# Editing a nanobody against the Rothia protein DIS77_09290

A cysteine near the end of a helix marks this site on the target, the UPF0102 protein DIS77_09290 from Rothia. The site also takes in a strand bearing two phenylalanines.

Target sequence: MSRTLTDTTPTQVGRWGEDIALTILRCNSYAMLERNWRPHTEPGSEPIRGEIDLVMIDPEMNLVFVEVKTRSSELFGHPLEAISRDKSRKLRALAYAWSRSHDTQDYRSMRIDAVSICGKPQHFTFEHLTGVA

Starting nanobody sequence: QVQLVESGGGMVQPGGSLRLSCAASGFTFSSYAMSWVRRAPGKGPEWVSSISPNGRKTLYADSVKGRFTISRDNAKNTLYLQMNSLKPEDTALYYCAKIDLNPVYLESDWGQGTQVTVSS

Computed backbone of the complex, before any changes:
Amino acid sequence: MSRTLTDTTPTQVGRWGEDIALTILRCNSYAMLERNWRPHTEPGSEPIRGEIDLVMIDPEMNLVFVEVKTRSSELFGHPLEAISRDKSRKLRALAYAWSRSHDTQDYRSMRIDAVSICGKPQHFTFEHLTGVA
Amino acid sequence: QVQLVESGGGMVQPGGSLRLSCAASGFTFSSYAMSWVRRAPGKGPEWVSSISPNGRKTLYADSVKGRFTISRDNAKNTLYLQMNSLKPEDTALYYCAKIDLNPVYLESDWGQGTQVTVSS
């Protein structure tokens, strides 16, 4: 019998959702550059807190920063919530920090995407919104 | 109703080979990219390989590159994974997957899986 979605540990829930997001994006010809990246803050620099879940290159050579939200709910079709203005600013700061640290990459443009994964690893919903921030 | 039925798993010794098959029905197989995904005990899903709708582009995870070959037969609605030089770390439940990224919403279409066990 299947277990409930609450049977997984918080760490396992986060990792399986990111694993699924990465798997699906790779199936659609995205290439991964970075996973779970945290900026290094130098003395005298404005601090940037938080982490980028996935840094990807899409098939058209755009740099894509992906925020992955994983829910262990049993509900299907749960809509991807809009990213708040504050969260959007934070994600843009993180994306900028990454791109300044990695000048060796050729890409056409940058964007921030959101992915929502809801359910359990064998049976889940996936939503992907491009350019959310 | 989309159905994906995996077969061809089994127990093999390290260095052995297996050929997995995935019979697809309920959708226009040749219009979709297909993938193999695996789940080892106690771990989340791991992408293994993908193939384009016409079969001309293939992608592999670094851990299987050079050992595994994905292919498809669009006339038979069947996806394949040839696995050579198998290692104990390849032990997992293997799924084929129809992945549709257009654009906002996808419900999982993964099959029941087929077990591959590599041990002496």

All structures and binding outcomes here were estimated by computation, and none was measured. Residues are numbered sequentially along each chain, without an antibody numbering scheme.

In the starting model, the binder's third complementarity-determining region (CDR3) ran alongside the target strand, with Val104, Leu106 and Ser108 hydrogen-bonded, backbone to backbone, to target His128, Phe126 and Phe124, respectively. The binder's Val37, Pro45, Trp47 and Ile99 lay against the helix, the latter two reaching its cysteine, Cys27. Each variant was made from, and compared with, the best design so far, called the reference.

## Serine 50 to phenylalanine

Changing serine 50 to phenylalanine lowered predicted affinity relative to the reference, here the starting design. In the binder's CDR2, the serine had only grazed target Arg26 and Cys27. No reliable pose emerged with phenylalanine, whose ring may have been too bulky beside the helix.

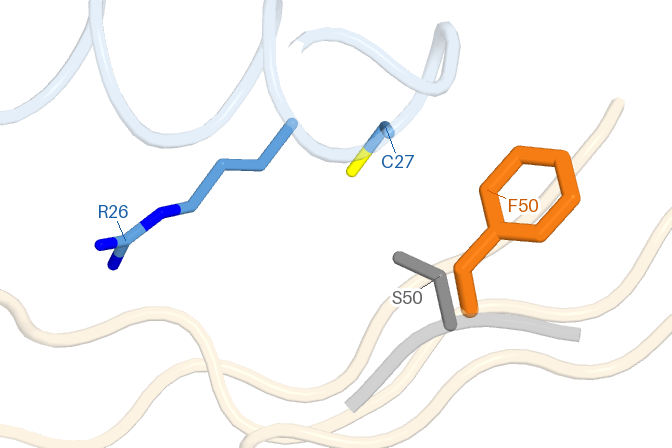
Serine 50 to phenylalanine, with the old side chain in gray, the new one in orange, and target Arg26 and Cys27 in blue. The close-ups each come from a single predicted structure, whose polar contacts are dashed; a bond that most other predictions lack is treated as absent in the text.

## Serine 108 to aspartate

The variant with serine 108 changed to aspartate was expected to bind far less avidly than the reference. This CDR3 serine had both rested against target Phe124 and paired with its backbone. The variant could not be placed confidently, perhaps because burying a negative charge beside a nonpolar ring is costly.

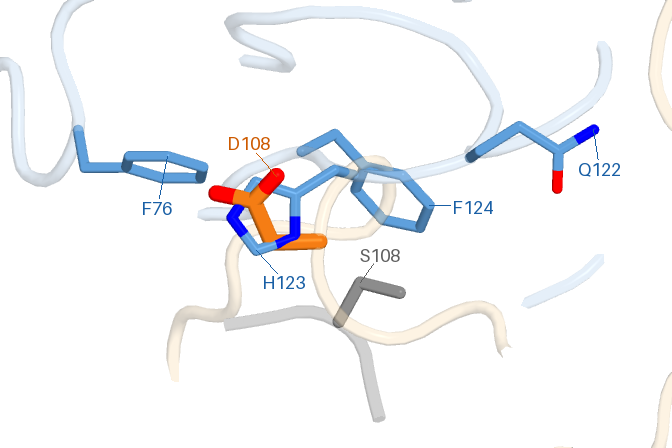
Serine 108 to aspartate, overlaid on the reference pose, with target Phe76, Gln122, His123 and Phe124.

## Leucine 106 to lysine

After the edit of leucine 106 to lysine, the binder was predicted to bind more loosely. Leucine had supplied backbone pairing and packing at target Phe126, whereas the variant's pose was uncertain. Lysine offers the same backbone groups, so its charged side chain was probably a poorer partner for the ring.

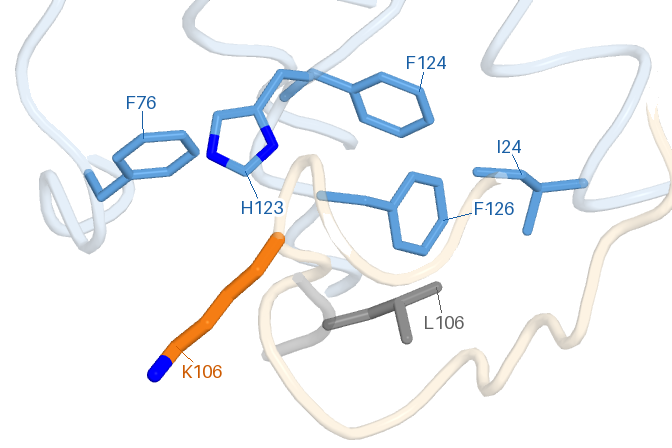
Leucine 106 to lysine, overlaid on the reference pose, with target Ile24, Phe124 and Phe126.

## Serine 50 to methionine

Changing serine 50 to methionine lowered computed affinity. Serine's light contact with target Arg26 and Cys27 gave way to an unreliable model. Methionine is more flexible than phenylalanine, which suggested that added size or lost polarity mattered, beyond the rigidity of a ring.

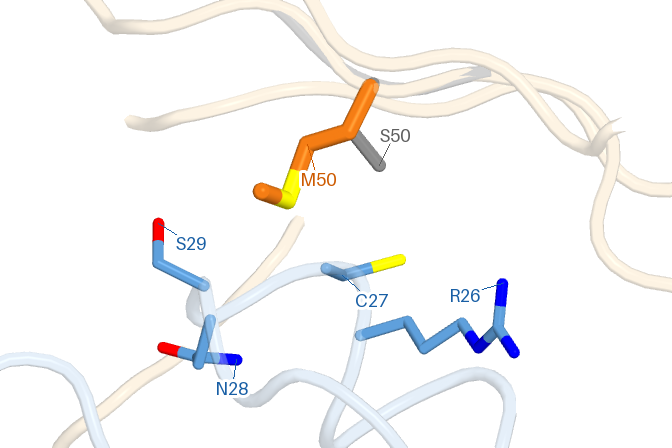
Serine 50 to methionine, overlaid on the reference pose, with target Arg26 through Ser29.

## Glutamate 107 to leucine

With glutamate 107 changed to leucine, the binder was expected to hold the target less avidly. The CDR3 glutamate had merely brushed target His123 and Phe124, and the variant had no trustworthy pose. Such faint contacts did not explain the loss.

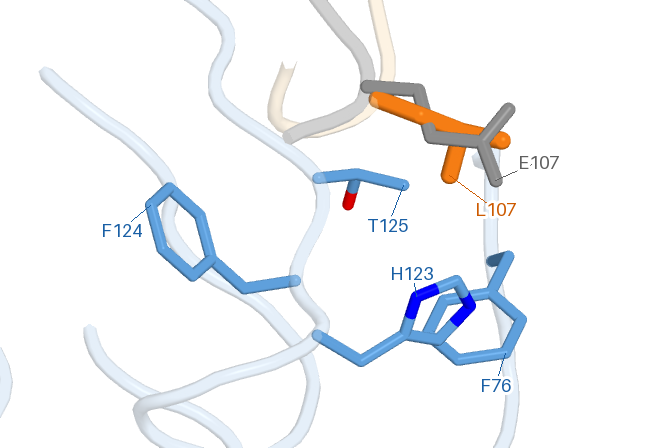
Glutamate 107 to leucine, with target Phe76, His123, Phe124 and Thr125.

## Tyrosine 105 to tryptophan

After the edit of tyrosine 105 to tryptophan, modelled binding was looser. The tyrosine had lain across target Thr125 and Glu127, polar residues on the opposite face of the strand from the phenylalanines. The variant's placement was uncertain, but tyrosine's smaller ring and hydroxyl may have suited that face better.

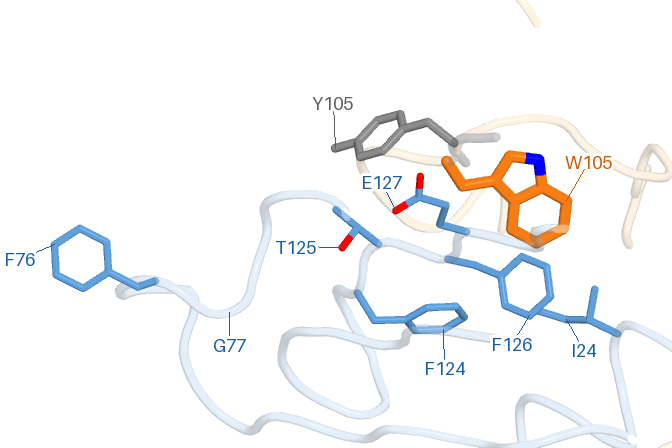
Tyrosine 105 to tryptophan, with target Phe76, Gly77 and Phe124 through Glu127.

## Serine 35 to leucine

Changing serine 35 to leucine reduced predicted affinity relative to the reference. This CDR1 serine had just reached target Cys27. Leucine might seem a good match for a fairly nonpolar cysteine, but no dependable pose resulted, possibly for lack of room.

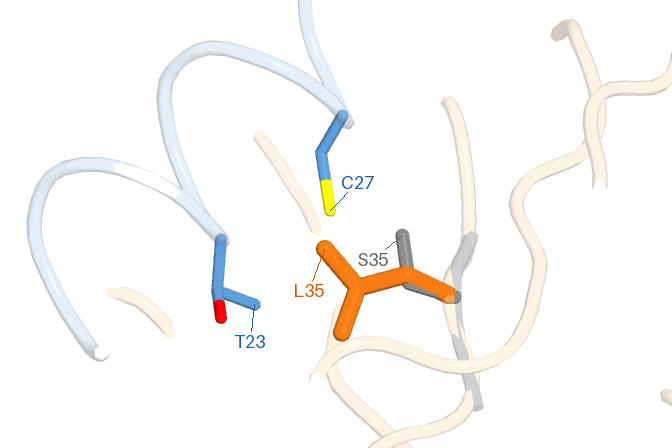
Serine 35 to leucine, overlaid on the reference pose, with target Thr23 and Cys27.

## Serine 50 to isoleucine

The variant with serine 50 changed to isoleucine was expected to bind much less avidly. Serine had sat lightly against target Arg26 and Cys27, and again a larger, nonpolar replacement left the pose unresolved. Isoleucine branches at its beta carbon, next to the backbone, which may have made its bulk especially hard to accommodate.

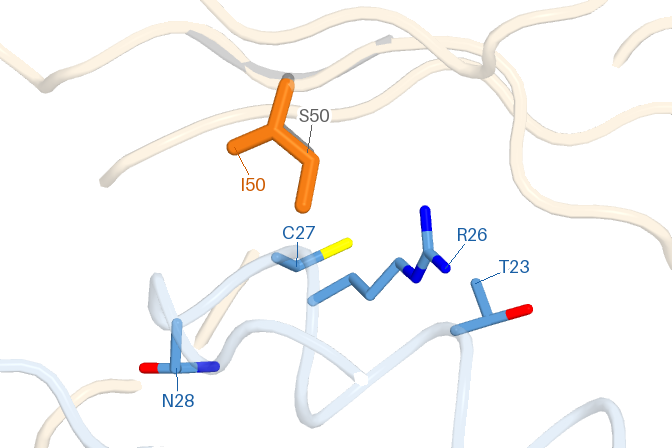
Serine 50 to isoleucine, overlaid on the reference pose, with target Thr23, Arg26, Cys27 and Asn28.

## Serine 35 to glutamate

After the edit of serine 35 to glutamate, binding was predicted to loosen. No reliable model showed what replaced serine's glancing contact with target Cys27. Since charged and nonpolar replacements had both fared worse, size was a plausible common cause. The starting design remained the reference.

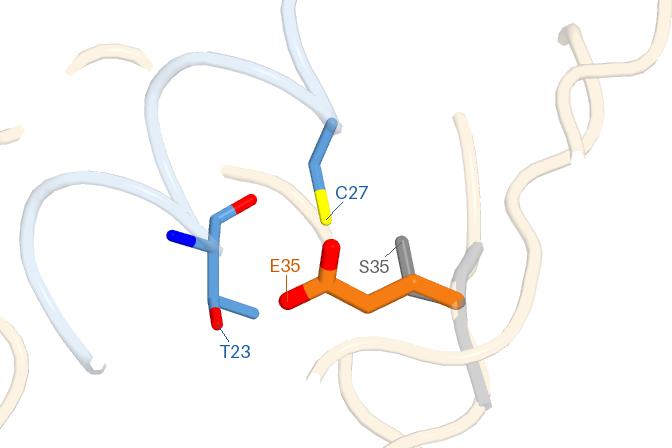
Serine 35 to glutamate, overlaid on the reference pose, with target Thr23 and Cys27.

## Valine 104 to lysine

Changing valine 104 to lysine raised predicted affinity, and this variant became the reference. Valine had paired with the backbone of target His128, while lysine only skimmed target Phe126 and Glu127. Farther along CDR3, binder Asp109 gained a hydrogen bond to target His123. That bond, or lysine's attraction to the nearby target glutamate, may have helped, although the local contacts alone did not explain the gain.

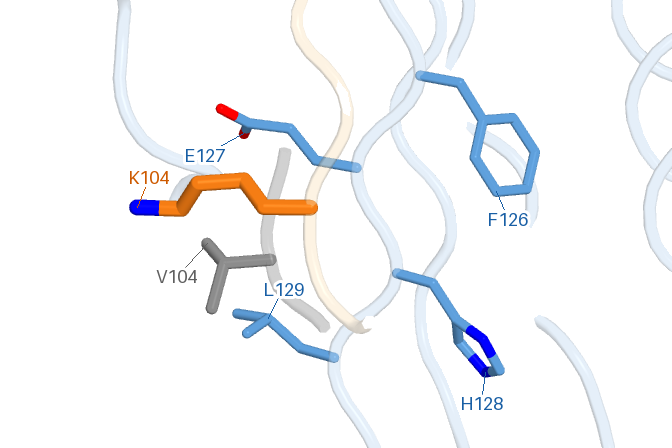
Valine 104 to lysine, with target Phe126 through Leu129.

## Alanine 33 to glutamine

With alanine 33 changed to glutamine, the binder was expected to bind more avidly than the reference. The CDR1 alanine had made no consistent contact, whereas glutamine hydrogen-bonded to the backbone of target Cys27 and to target Ser29. Helix ends often leave backbone groups without partners, and glutamine's amide apparently had the reach to use one. The edit was carried forward alongside Lys104.

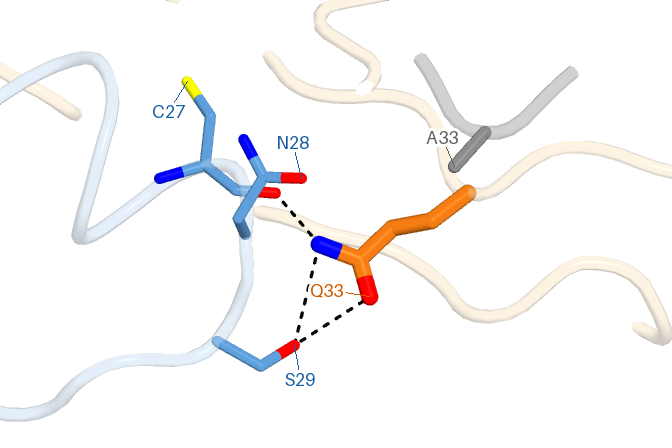
Alanine 33 to glutamine, with target Cys27, Asn28 and Ser29.

## Glutamine 33 to isoleucine

After the edit of glutamine 33 to isoleucine, the binder was predicted to bind far more loosely. Isoleucine's side chain cannot make the hydrogen bonds that glutamine had made to target Cys27 and Ser29, and no convincing pose emerged. This supported a role for polar contacts here, and Gln33 stayed.

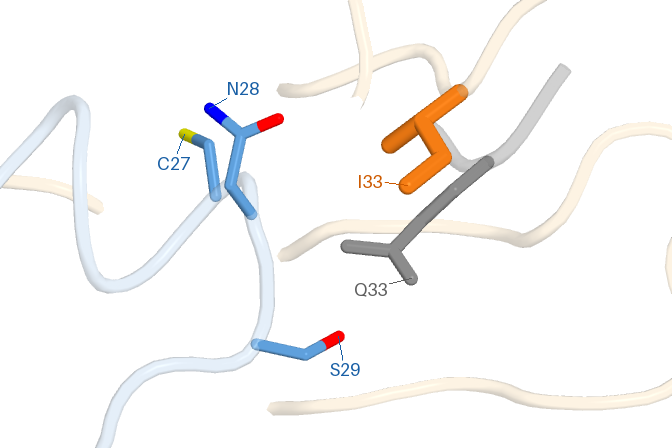
Glutamine 33 to isoleucine, with target Cys27, Asn28 and Ser29.

## Serine 35 to threonine

Changing serine 35 to threonine sharply lowered computed affinity. In the current reference, the serine sat snugly against target Cys27, while the variant could not be reliably positioned. Threonine keeps the hydroxyl and adds only a methyl group, so the result suggested very little spare room near the backbone.

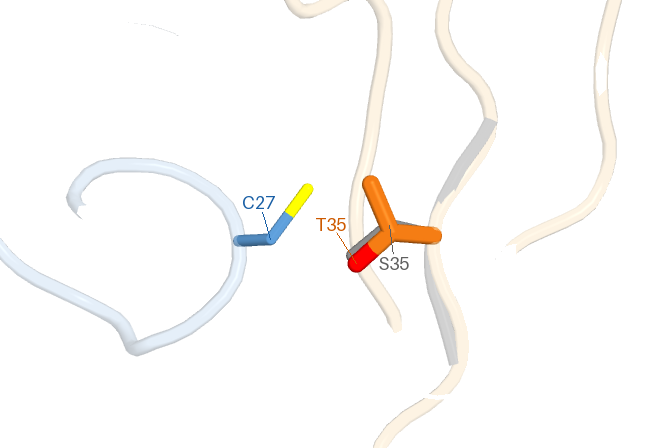
Serine 35 to threonine, overlaid on the reference pose, with target Cys27.

## Aspartate 100 to serine

The variant with aspartate 100 changed to serine was expected to bind less avidly. Both residues made only marginal contact with target Asn28, leaving the difference unexplained. Aspartate might have helped to shape the binder's CDR3, and it was retained.

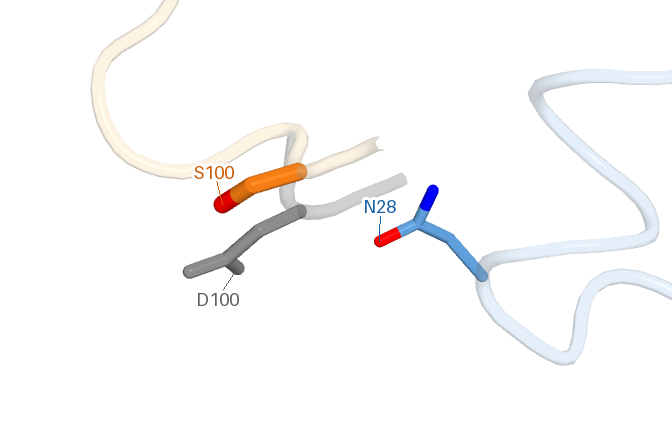
Aspartate 100 to serine, with target Asn28.

## Serine 108 to valine

After the edit of serine 108 to valine, the binder was predicted to bind far more tightly and became the reference. Valine kept serine's backbone pairing and packing with target Phe124. Nearby, binder Trp110 gained a hydrogen bond to the backbone of target Pro121 and settled against target Gln122, which also bonded to the backbone of binder Gly111. Unlike aspartate, valine is nonpolar and favors strands, so it plausibly suited the ring and steadied the adjoining segment.

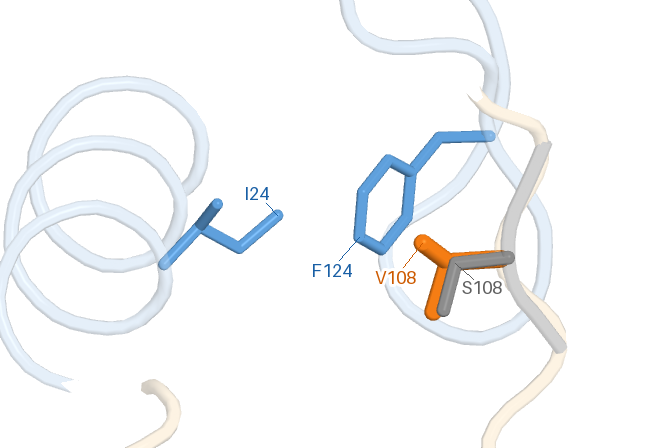
Serine 108 to valine, with target Ile24 and Phe124.

## Glutamine 33, lysine 104 and valine 108 together

The best design overall combined alanine 33 to glutamine, valine 104 to lysine and serine 108 to valine. Its predicted binding was far better than the start's, and its interface was modelled with confidence. In that model, binder Lys104 paired with the backbone of target His128, as valine originally had.

Final nanobody sequence: QVQLVESGGGMVQPGGSLRLSCAASGFTFSSYQMSWVRRAPGKGPEWVSSISPNGRKTLYADSVKGRFTISRDNAKNTLYLQMNSLKPEDTALYYCAKIDLNPKYLEVDWGQGTQVTVSS

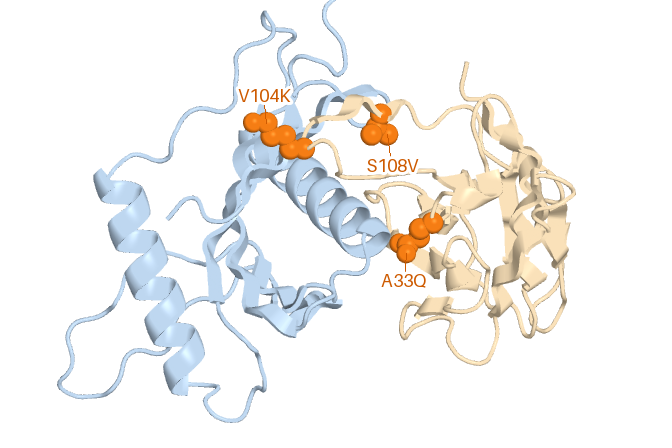
The whole final complex, with the target in pale blue, the binder in pale orange and side chains that differ from the start as orange spheres.

## What this target wants from a binder

Along the target strand, the predictions favored backbone pairing through binder positions 104, 106 and 108. They preferred nonpolar Leu106 and Val108 against target Phe126 and Phe124, Tyr105 over the polar face, and lysine over valine at 104. Binder Trp110 and Gly111 extended this contact into the target loop at Pro121 and Gln122.

At the helix end, they favored a long hydrogen-bonding side chain, glutamine, at binder position 33, with small serines at 35 and 50. Binder Val37, Pro45, Trp47, Ile99 and Leu101 gave the helix a largely nonpolar cover, though none was varied.

The predictions argued against enlarging either serine, particularly with beta-branched residues, against isoleucine at 33 or tryptophan at 105, and against placing charges opposite the target's phenylalanines. They also favored keeping binder Asp100 and Glu107, so a residue that made little contact was not necessarily free to change.